# Minibinder mutations against an Erythrobacteraceae NUDIX domain-containing protein

Target, a NUDIX domain-containing protein: MLRLIPASLHRRGYRLAHAVRKVWWRLARPRLNGCAIVASDIEGRLLLVRQSYGAGSWCFPTGGIRRGEDPEAAARRELREETGCEAHAMTLLGVQDDVLHGALHRVHVFATRISDTPRPDMREIIEARLFPPHSLPEPLSERTRRRLALWRERS

Starting binder, 68 residues in three helices: SLEEEIDAEIIRMAFEHLMGLIDKYGHQLDPKRVAIARRLIREAFAKAKNPREAEAGMNAVDEKLQQL

Here is the predicted structure of the unmutated complex.
């Protein structure tokens, strides 16, 4: 159902979002370290997830690298925690820098194969699904498109 | 009212978004600062009756964290 929202309500939401981003930046500086996982199955379908918060758009599984944690180990942990999937051999495709809600973010992008049926954790991730690479859901964020492009270039 | 329902949703979404980011990335951050932030954020959102109060609460949290 589509509704027109008064400008004053849009402004209140925007102002709160801005204040939230300031707190986030205050905590996250100088830089966050993270990982993203482009997981494919035997049919070449890609695993995408939707988060319970934020824009709710489809994205690749992502998460933070803990203090002292190896980036590949973090990627395996995040994939398992968010989707229940066990990664096969992982390949580091590259490192991408982006901005996560105002904070600098260094992302280690991995490719892997999976053979599990994804299951969302229903806490942070509300959907986890496999999509044919030529029939991906819309819209995809700019950061998701950059990761997809990297995967297509390197696989 | 409809406005009150929209306001509550705006507040809920903002809170869940910020706490989700902290949950996802917080283990690499200073644990004392994270613990203080979680407490202050929860207190601010618990008492906010509308987005303006939540915004004011977040500005106060930012100021507190800046002092640490």
């Amino acid at each position: 159902m589509l509704r027109l929202i008064p400008a004053s309500l849009h402004r209140r939401g925007y102002r709160l979002a801005h204040a939230v981003r300031k707190v986030w930046w205050r905590l996250a500086r100088p830089r966050l370290n993270g990982c993203a996982i482009v997981a494919s199955d035997i049919e070449g379908r890609l695993l995408l997830v939707r988060q319970s918060y934020g824009a709710g758009s489809w994205c690749f599984p992502t998460g933070g690298i803990r203090r002292g944690e190896d980036p590949e180990a973090a990627a395996r942990r995040e994939l398992r925690e968010e989707t229940g999937c066990e990664a096969h051999a992982m390949t580091l495709l590259g490192v991408q820098d982006d901005v996560l809600h105002g904070a600098l973010h260094r992302v280690h992008v991995f490719a892997t194969r999976i053979s599990d049926t994804p299951r969302p954790d229903m806490r942070e991730i509300i959907e986890a699904r496999l999509f044919p690479p030529h029939s991906l859901p819309e819209p995809l964020s700019e950061r998701t498109r950059r990761r997809l492009a990297l995967w297509r270039e390197r696989s | 009212s409809l406005e009150e329902e929209i306001d509550a949703e705006i507040i809920r979404m903002a809170f869940e978004h910020l706490m989700g980011l902290i949950d996802k990335y917080g283990h690499q951050l200073d644990p004392k600062r994270v613990a203080i932030a979680r407490r202050l954020i929860r207190e601010a959102f618990a008492k906010a009756k509308n987005p303006r109060e939540a915004e004011a609460g977040m500005n106060a949290v930012d100021e507190k964290l800046q002092q640490l």

The site includes an arginine-rich target helix spanning Leu9 to Ala28, whose hydrophobic face carries Leu16, Val20, Val23, Trp24 and Leu27. Nearby, the target presents Tyr53, Leu100, His101, the backbone of Thr62 to Ile65, and the acidic Glu82 and Glu124.

All structures and binding effects described here come from computation, not from experiment. Each mutant is built on and compared with the current lead, initially the starting binder. Residues belong to the binder unless marked as the target's.

## 1. Positions 21, 41, 55 and 65

This mutant has phenylalanine in place of Ile41 and methionine in place of Leu21, Glu55 and Leu65. Leu21 sits against target Trp24, Leu100 and His101, Ile41 grazes target Val23, Glu55 pairs with target Arg15, and Leu65 meets target Arg26 and Leu27.

The set is predicted to be tolerated, leaving the lead unchanged. Flexible, hydrophobic Met21 keeps leucine's partners. Phe41 settles against target Val23, perhaps offsetting the lost salt bridge at 55 and packing at 65.

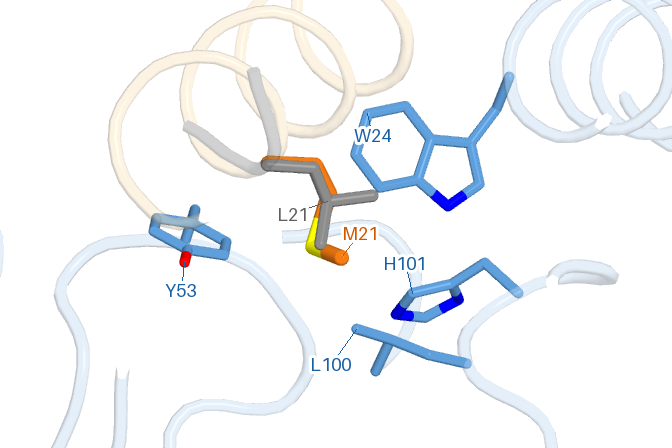
Methionine (new, orange) in place of Leu21 (old, gray), with target Trp24, Tyr53, Leu100 and His101 in blue. Here and below, any dashes link polar atoms that lie close in one sampled model; a bond that most other predictions lack is treated as absent in the text.

## 2. Positions 11, 52, 64 and 66

Methionine goes in place of Ile11, alanine in place of Lys64, and glutamate in place of Arg52 and Gln66. Only Gln66 has a substantial contact, with target Arg26.

Predicted affinity decreases. Glu66 retains that partner and Glu52 reaches target Arg12, so the contacts do not explain the decline.

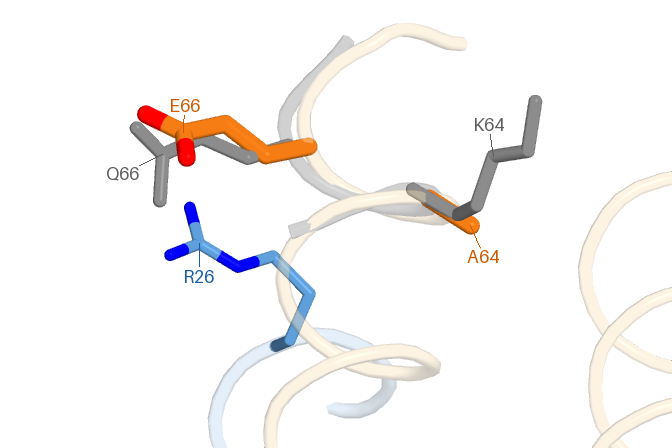
Glutamate in place of Gln66 and alanine in place of Lys64, with target Arg26.

## 3. Positions 17, 21, 24 and 59

Here alanine stands in place of His17 and Leu21, and glutamate in place of Lys24 and Asn59. His17 and Leu21 flank target His101, Lys24 forms salt bridges with target Glu82 and Glu124, and Asn59 hydrogen-bonds to target Lys22.

The combination is predicted to be severely damaging, and no reliable binding mode emerges. Lost packing and an acid facing two acids are both plausible causes.

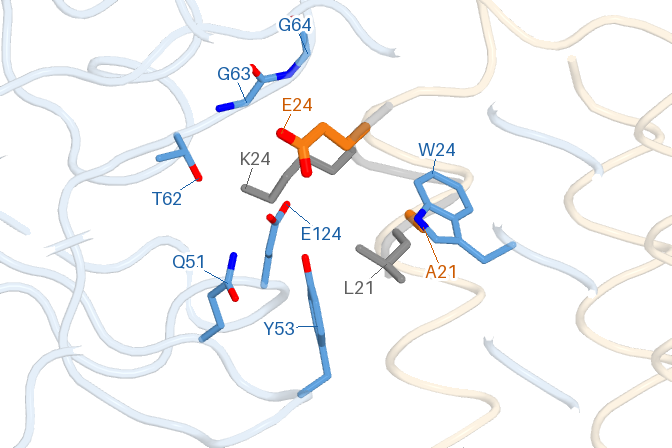
Glutamate in place of Lys24 and alanine in place of Leu21, overlaid on the lead's pose near target Trp24, Tyr53 and Glu124.

## 4. Positions 3, 28, 59 and 65

The mutations are glutamine in place of Glu3, tryptophan in place of Asn59, and aspartate in place of Gln28 and Leu65. Gln28, near the end of helix 1, hydrogen-bonds to the backbone of target Asn33 and Ile65. The others meet the target helix at Arg12, Lys22 and Leu27.

Predicted affinity decreases sharply, with the binder's placement uncertain. Aspartate's side chain cannot donate hydrogen bonds as glutamine's does, and it probably suits the hydrophobic contact at 65 poorly.

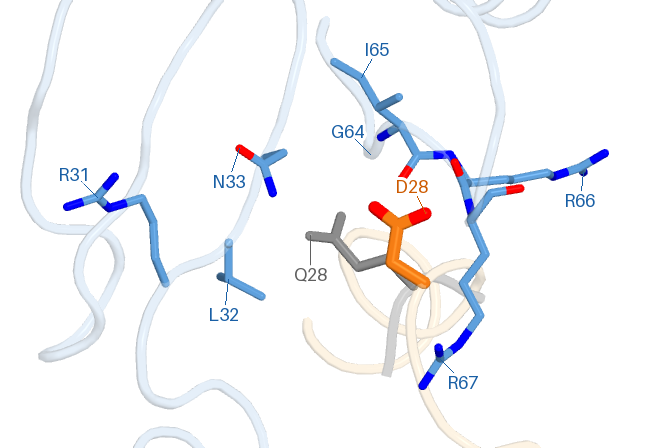
Aspartate in place of Gln28, overlaid on the lead's pose beside target Leu32, Asn33 and Ile65.

## 5. Positions 3, 18, 29 and 61

This mutant carries aspartate in place of Glu3, arginine in place of Leu18, tyrosine in place of Leu29 and methionine in place of Val61. Glu3 pairs with target Arg12, while the other three cover target Val20, Val23, Trp24 and Leu27.

These mutations are predicted to be highly damaging, and the complex cannot be modelled with confidence. Arg18 is one suspect, since it brings charge to a hydrophobic patch on an already positive helix.

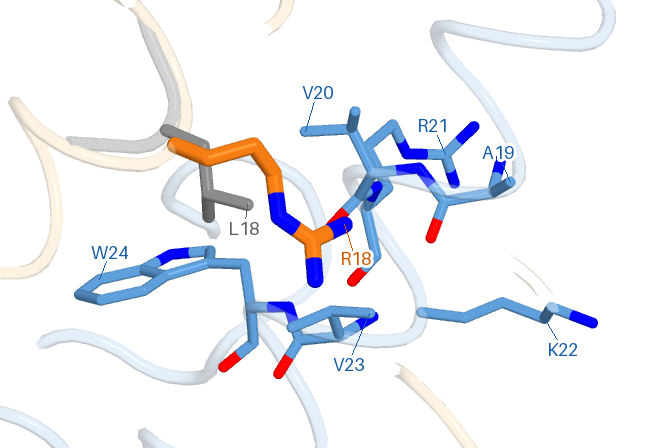
Arginine in place of Leu18, overlaid on the lead's pose near target Val20, Val23 and Trp24.

## 6. Positions 17 and 24

Tyrosine is put in place of His17 and leucine in place of Lys24. His17 contacts target Tyr53, Gly54 and His101. Besides its salt bridges, Lys24 hydrogen-bonds to the backbone of target Thr62.

A large decrease in predicted affinity follows, without a dependable pose. Leucine cannot replace lysine's charged interactions, although the bulkier Tyr17 may also contribute.

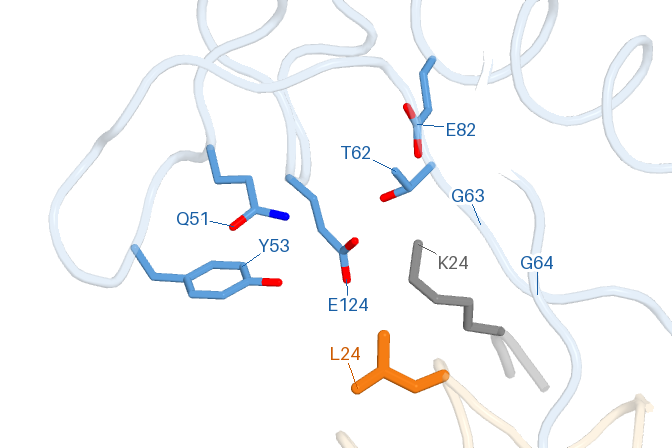
Leucine in place of Lys24, with target Thr62, Glu82 and Glu124.

## 7. Positions 24 and 28

Glutamate in place of Lys24 accompanies glycine in place of Gln28. Both original side chains hydrogen-bond to the target's backbone.

The pair is predicted to be damaging. Neither new residue holds a contact, the binder shifts, and His17 loses its hydrogen bond to target His101. Together, the original residues seem to fix this end of helix 1.

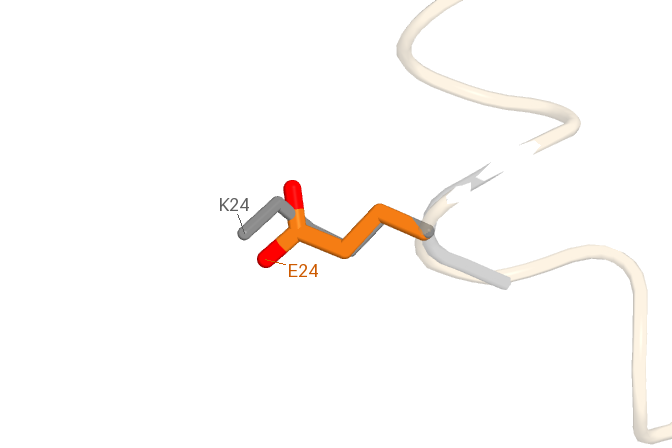
Glutamate in place of Lys24, with the lead overlaid on the mutant's pose and no target residue near enough to draw.

## 8. Positions 28 and 52

This mutant has asparagine in place of Gln28, which lies against target Leu32 and Asn33, and lysine in place of Arg52, which has no stable partner.

Predicted affinity decreases. The pose moves and Asn28 makes no lasting contact. Asparagine keeps the amide but is one carbon shorter, suggesting that reach matters.

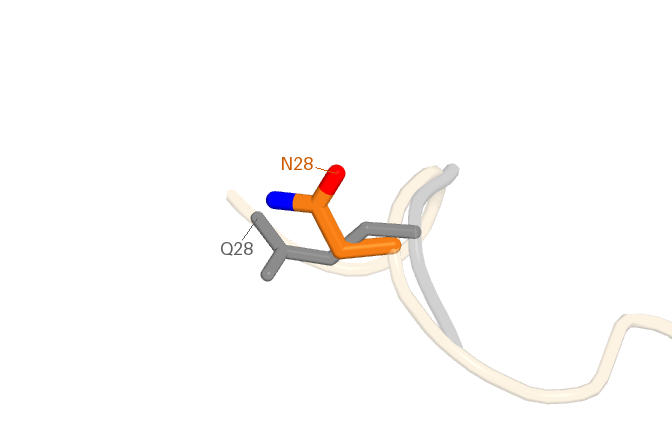
Asparagine in place of Gln28, with the lead overlaid on the mutant's pose and no target residue within drawing range.

## 9. Positions 3, 41, 52 and 62

The changes are aspartate in place of Glu3, alanine in place of Ile41, tryptophan in place of Arg52 and glutamate in place of Asp62. Glu3 and Asp62 pair with target Arg12 and Arg26 respectively, and the other two contribute little contact.

Predicted affinity is essentially unchanged, and the lead stays. Glu62 preserves its salt bridge and also reaches target Lys22. Asp3 loses its bridge, which therefore appears dispensable in this setting.

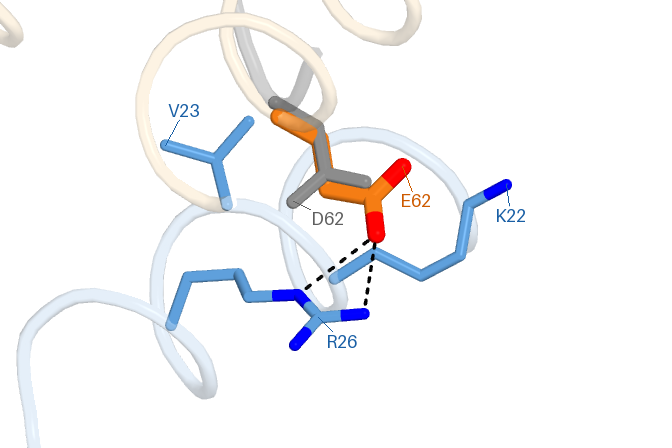
Glutamate in place of Asp62, with target Lys22, Val23 and Arg26.

## 10. Positions 3, 28, 55 and 62

Lysine goes in place of Glu3, methionine in place of Gln28, valine in place of Glu55 and asparagine in place of Asp62. The three acids pair with target Arg12, Arg15 and Arg26, while Gln28 bonds to the target's backbone.

The mutations are predicted to be strongly damaging. All three salt bridges vanish, although Asn62 hydrogen-bonds to target Arg26, and Met28 finds no partner. Poorer charge matching probably compounds the loss of the amide at 28.

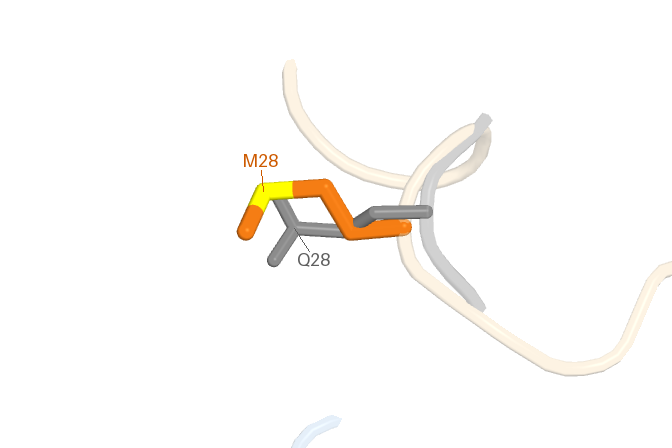
Methionine in place of Gln28, with the lead overlaid on the mutant's pose and no target residue close enough to show.

## 11. Positions 7, 16, 28 and 37

This mutant combines glutamate in place of Asp7, aspartate in place of Glu16, lysine in place of Gln28 and glutamine in place of Ala37. The originals touch target Arg12, Tyr53 (faintly), Asn33 and Leu27, respectively.

Predicted affinity decreases. Glu7 keeps its salt bridge and Gln37 adds target Val23, but the binder shifts and Lys28 is disengaged. Losing glutamine's backbone bonds is again a likely factor.

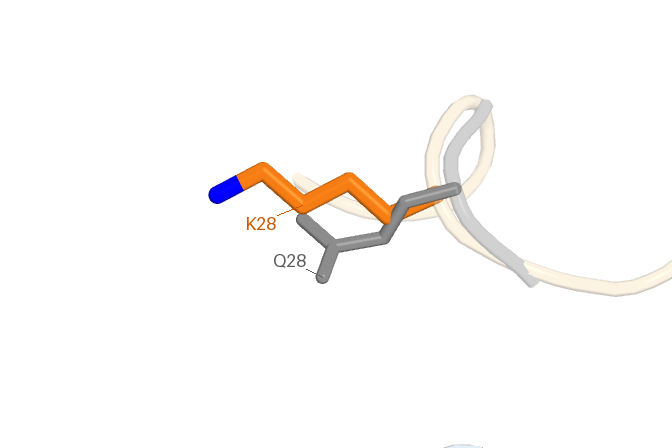
Lysine in place of Gln28, with the lead overlaid on the mutant's pose and no target residue near enough to appear.

## 12. Positions 3, 13, 27 and 33

Leucine stands in place of Glu3, valine in place of Met13, tyrosine in place of His27 and glutamate in place of Arg33. Glu3 pairs with target Arg12, Met13 brushes target Gly54, His27 rests on target Arg66, and Arg33 bonds to the backbone of target Arg26.

The set is predicted to be damaging. Tyr27 gains a hydrogen bond to the backbone of target Gly64, but polar contacts at 3, 17 and 33 disappear and may outweigh it.

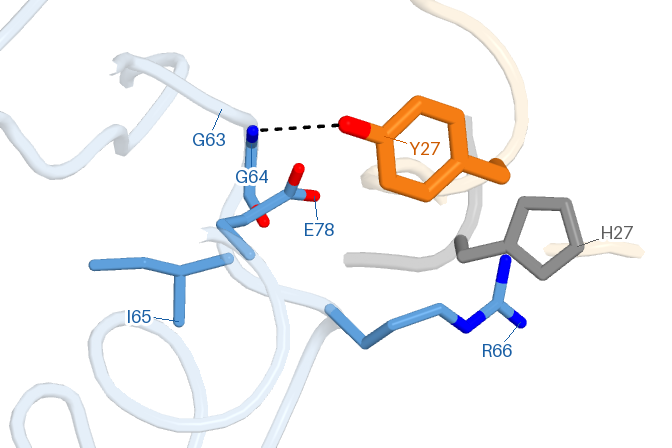
Tyrosine in place of His27, with target Gly64, Ile65 and Arg66.

## 13. Positions 28 and 62

Leucine in place of Gln28, the partner of target Asn33 and Ile65, comes with glutamate in place of Asp62, the partner of target Arg26.

Predicted affinity decreases. Leu28 touches target Gly64 and Arg66, but its side chain cannot hydrogen-bond. Because Glu62 keeps its bridge and is part of the tolerated mutant 9, Leu28 is the likelier cause.

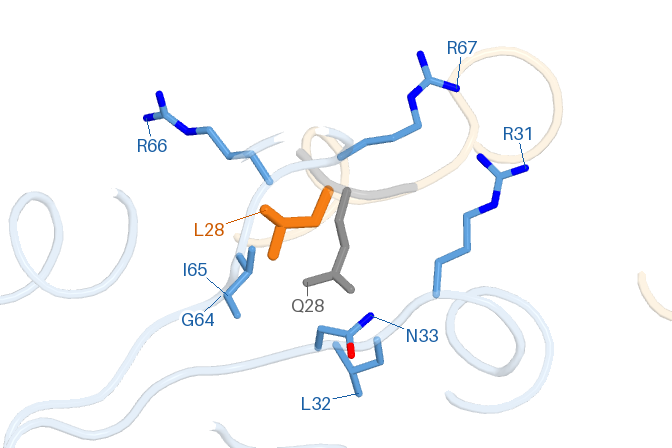
Leucine in place of Gln28, with target Asn33, Gly64, Ile65 and Arg66.

## 14. Positions 2, 52, 58 and 65

The mutations are glutamate in place of Leu2, tryptophan in place of Arg52, leucine in place of Met58 and phenylalanine in place of Leu65. The first two lack stable partners. Met58 covers target Ala19, Val20 and Val23, and Leu65 covers target Arg26 and Leu27.

This mutant is predicted to be tolerated but does not replace the lead. Leu58 and Phe65 keep the same partners, suggesting that these spots accept varied hydrophobic shapes.

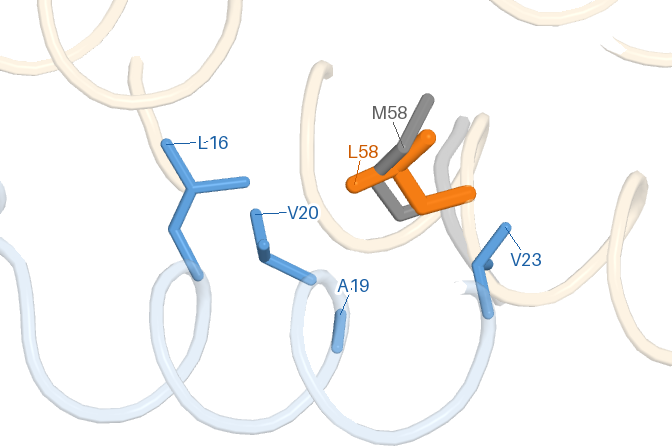
Leucine in place of Met58, with target Leu16, Ala19, Val20 and Val23.

## 15. Positions 2, 14, 33 and 55

Lysine goes in place of Leu2, serine in place of Ala14, isoleucine in place of Arg33 and aspartate in place of Glu55. Leu2 has no steady contact, Ala14 touches target Leu16, Arg33 bonds to target Arg26, and Glu55 pairs with target Arg15.

The predicted effect is damaging. Asp55 retains the salt bridge and Ile33 meets target Leu27, but the pose shifts. Ile6, Ile10 and Ser14 lose packing along the target helix, which may account for the decline.

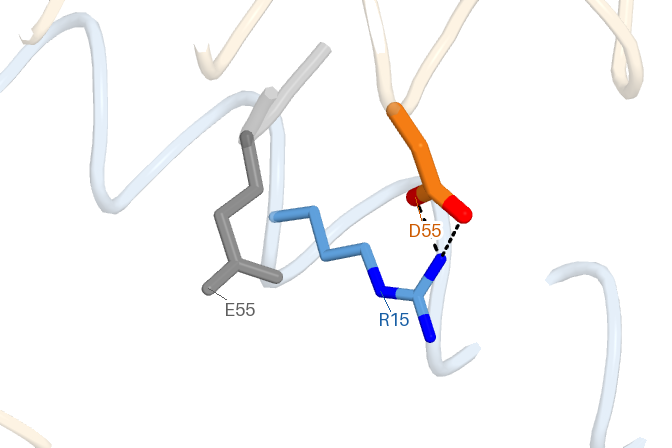
Aspartate in place of Glu55 beside target Arg15, with the lead overlaid on the mutant's pose.

## 16. Positions 10, 14, 16 and 54

This mutant has leucine in place of Ile10 and Ala54, arginine in place of Ala14 and valine in place of Glu16. Ile10 sits on target Gly13, both alanines touch target Leu16, and Glu16 grazes target Tyr53.

The combination is predicted to be advantageous and becomes the current lead. Arg14 extends across target Leu16, Ala17 and Val20, Leu54 keeps target Leu16, and Leu10 and Val16 make only light contacts. Longer side chains may cover the helix better than alanine, although no single mutation can be credited.

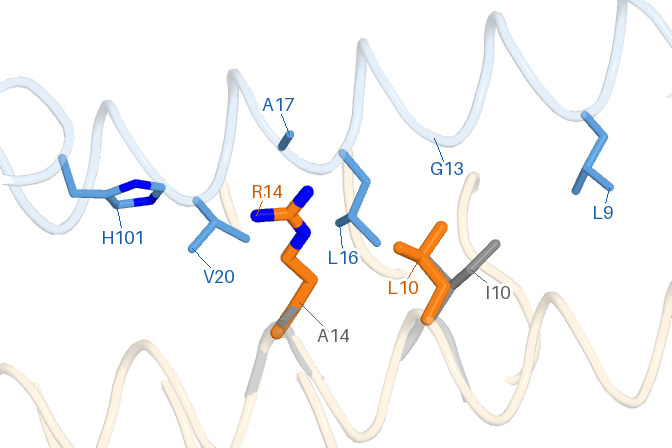
Arginine in place of Ala14 and leucine in place of Ile10, with target Gly13, Leu16, Ala17 and Val20.

## 17. Positions 24 and 62

Tyrosine is put in place of Lys24, which pairs with target Glu82 and Glu124, and arginine in place of Asp62, which pairs with target Arg26.

Predicted affinity decreases steeply. Tyr24 merely rests against target Glu124, Arg62 lies beside the like-charged target Lys22, and His17 loses its packing. The missing salt bridges at both positions are the probable reason.

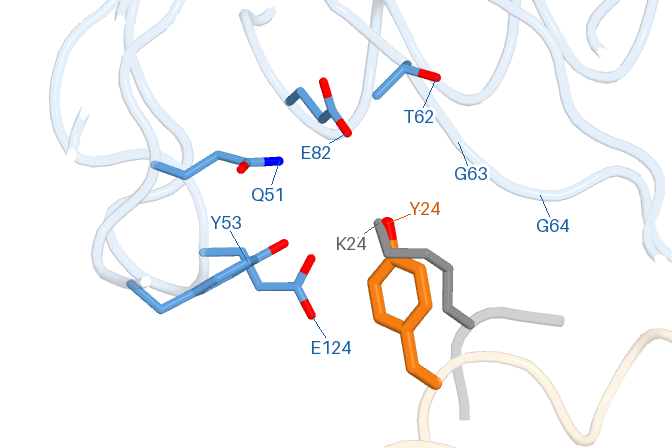
Tyrosine in place of Lys24, with target Thr62, Glu82 and Glu124.

## 18. Positions 16 and 21

Tryptophan in place of Val16 accompanies isoleucine in place of Leu21. Val16 skims target Tyr53, while Leu21 contacts target Trp24, Leu100 and His101.

The pair is predicted to be damaging. Trp16 has no stable partner, Ile21 misses target Leu100, and Tyr25 loses its hydrogen bond to target His105. Isoleucine branches close to the backbone and may fit less well than leucine or methionine.

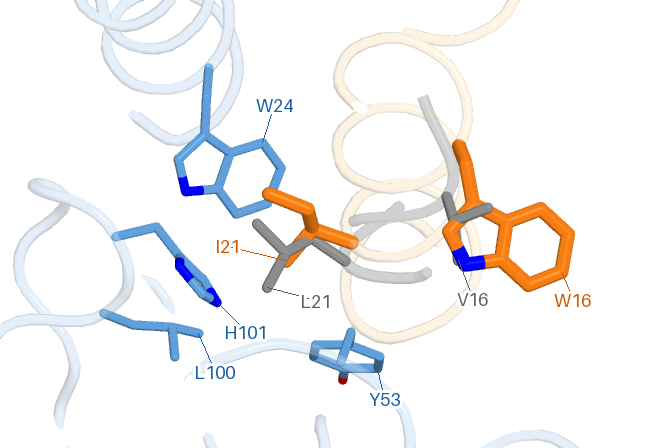
Isoleucine in place of Leu21 and tryptophan in place of Val16, with target Trp24, Tyr53, Leu100 and His101.

## 19. Positions 17 and 31

Methionine stands in place of His17, which contacts target Tyr53, Gly54 and His101, and glutamine in place of Pro31, which just brushes target Arg67.

Predicted affinity increases, making this the current lead. Met17 lies against target Tyr53 and His101, while Gln31 has no steady contact. Methionine may adapt well to the two rings, but the contacts alone do not explain the gain.

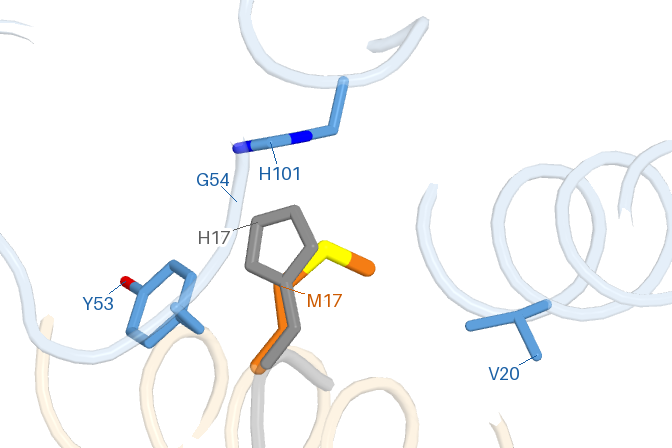
Methionine in place of His17, with target Val20, Tyr53, Gly54 and His101.

## The resulting design

Mutant 19 is the best overall, with a confidently modelled interface and higher predicted affinity than the start. It carries Leu10, Arg14, Val16 and Leu54 from mutant 16, plus Met17 and Gln31.

Final sequence: SLEEEIDAELIRMRFVMLMGLIDKYGHQLDQKRVAIARRLIREAFAKAKNPRELEAGMNAVDEKLQQL

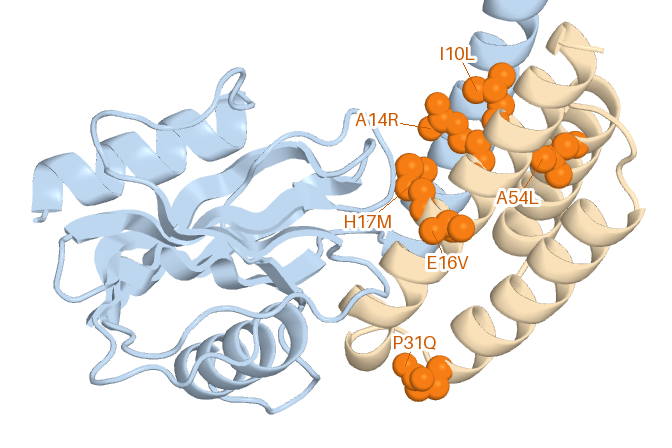
The final complex, with the target in pale blue, the binder in pale orange and the side chains that differ from the start as orange spheres.

## What the predictions favor

The predictions favor two polar anchors on helix 1: lysine at 24 for target Glu82 and Glu124, and glutamine at 28 for the backbone of target Asn33 and Ile65. Every mutant replacing either fares worse, though always with other mutations present.

They also favor broad hydrophobic coverage. Leu18, Ile22, Met58 and Leu65 line the target helix, while Met17, Leu21 and Tyr25 pack around target Tyr53, Trp24 and Leu100. Methionine appears acceptable at 21, leucine at 58 and phenylalanine at 65. The best design also has longer side chains at 14 and 54, over target Leu16.

Acids at 3, 7 and 62 complement target Arg12 and Arg26, and glutamate can serve at 62. Single bridges at 3 or 55 appear expendable. The predictions argue against removing several salt bridges together, reversing the charge at 24 or 62, introducing charge at 18 or 65, and shortening Gln28 or making it nonpolar.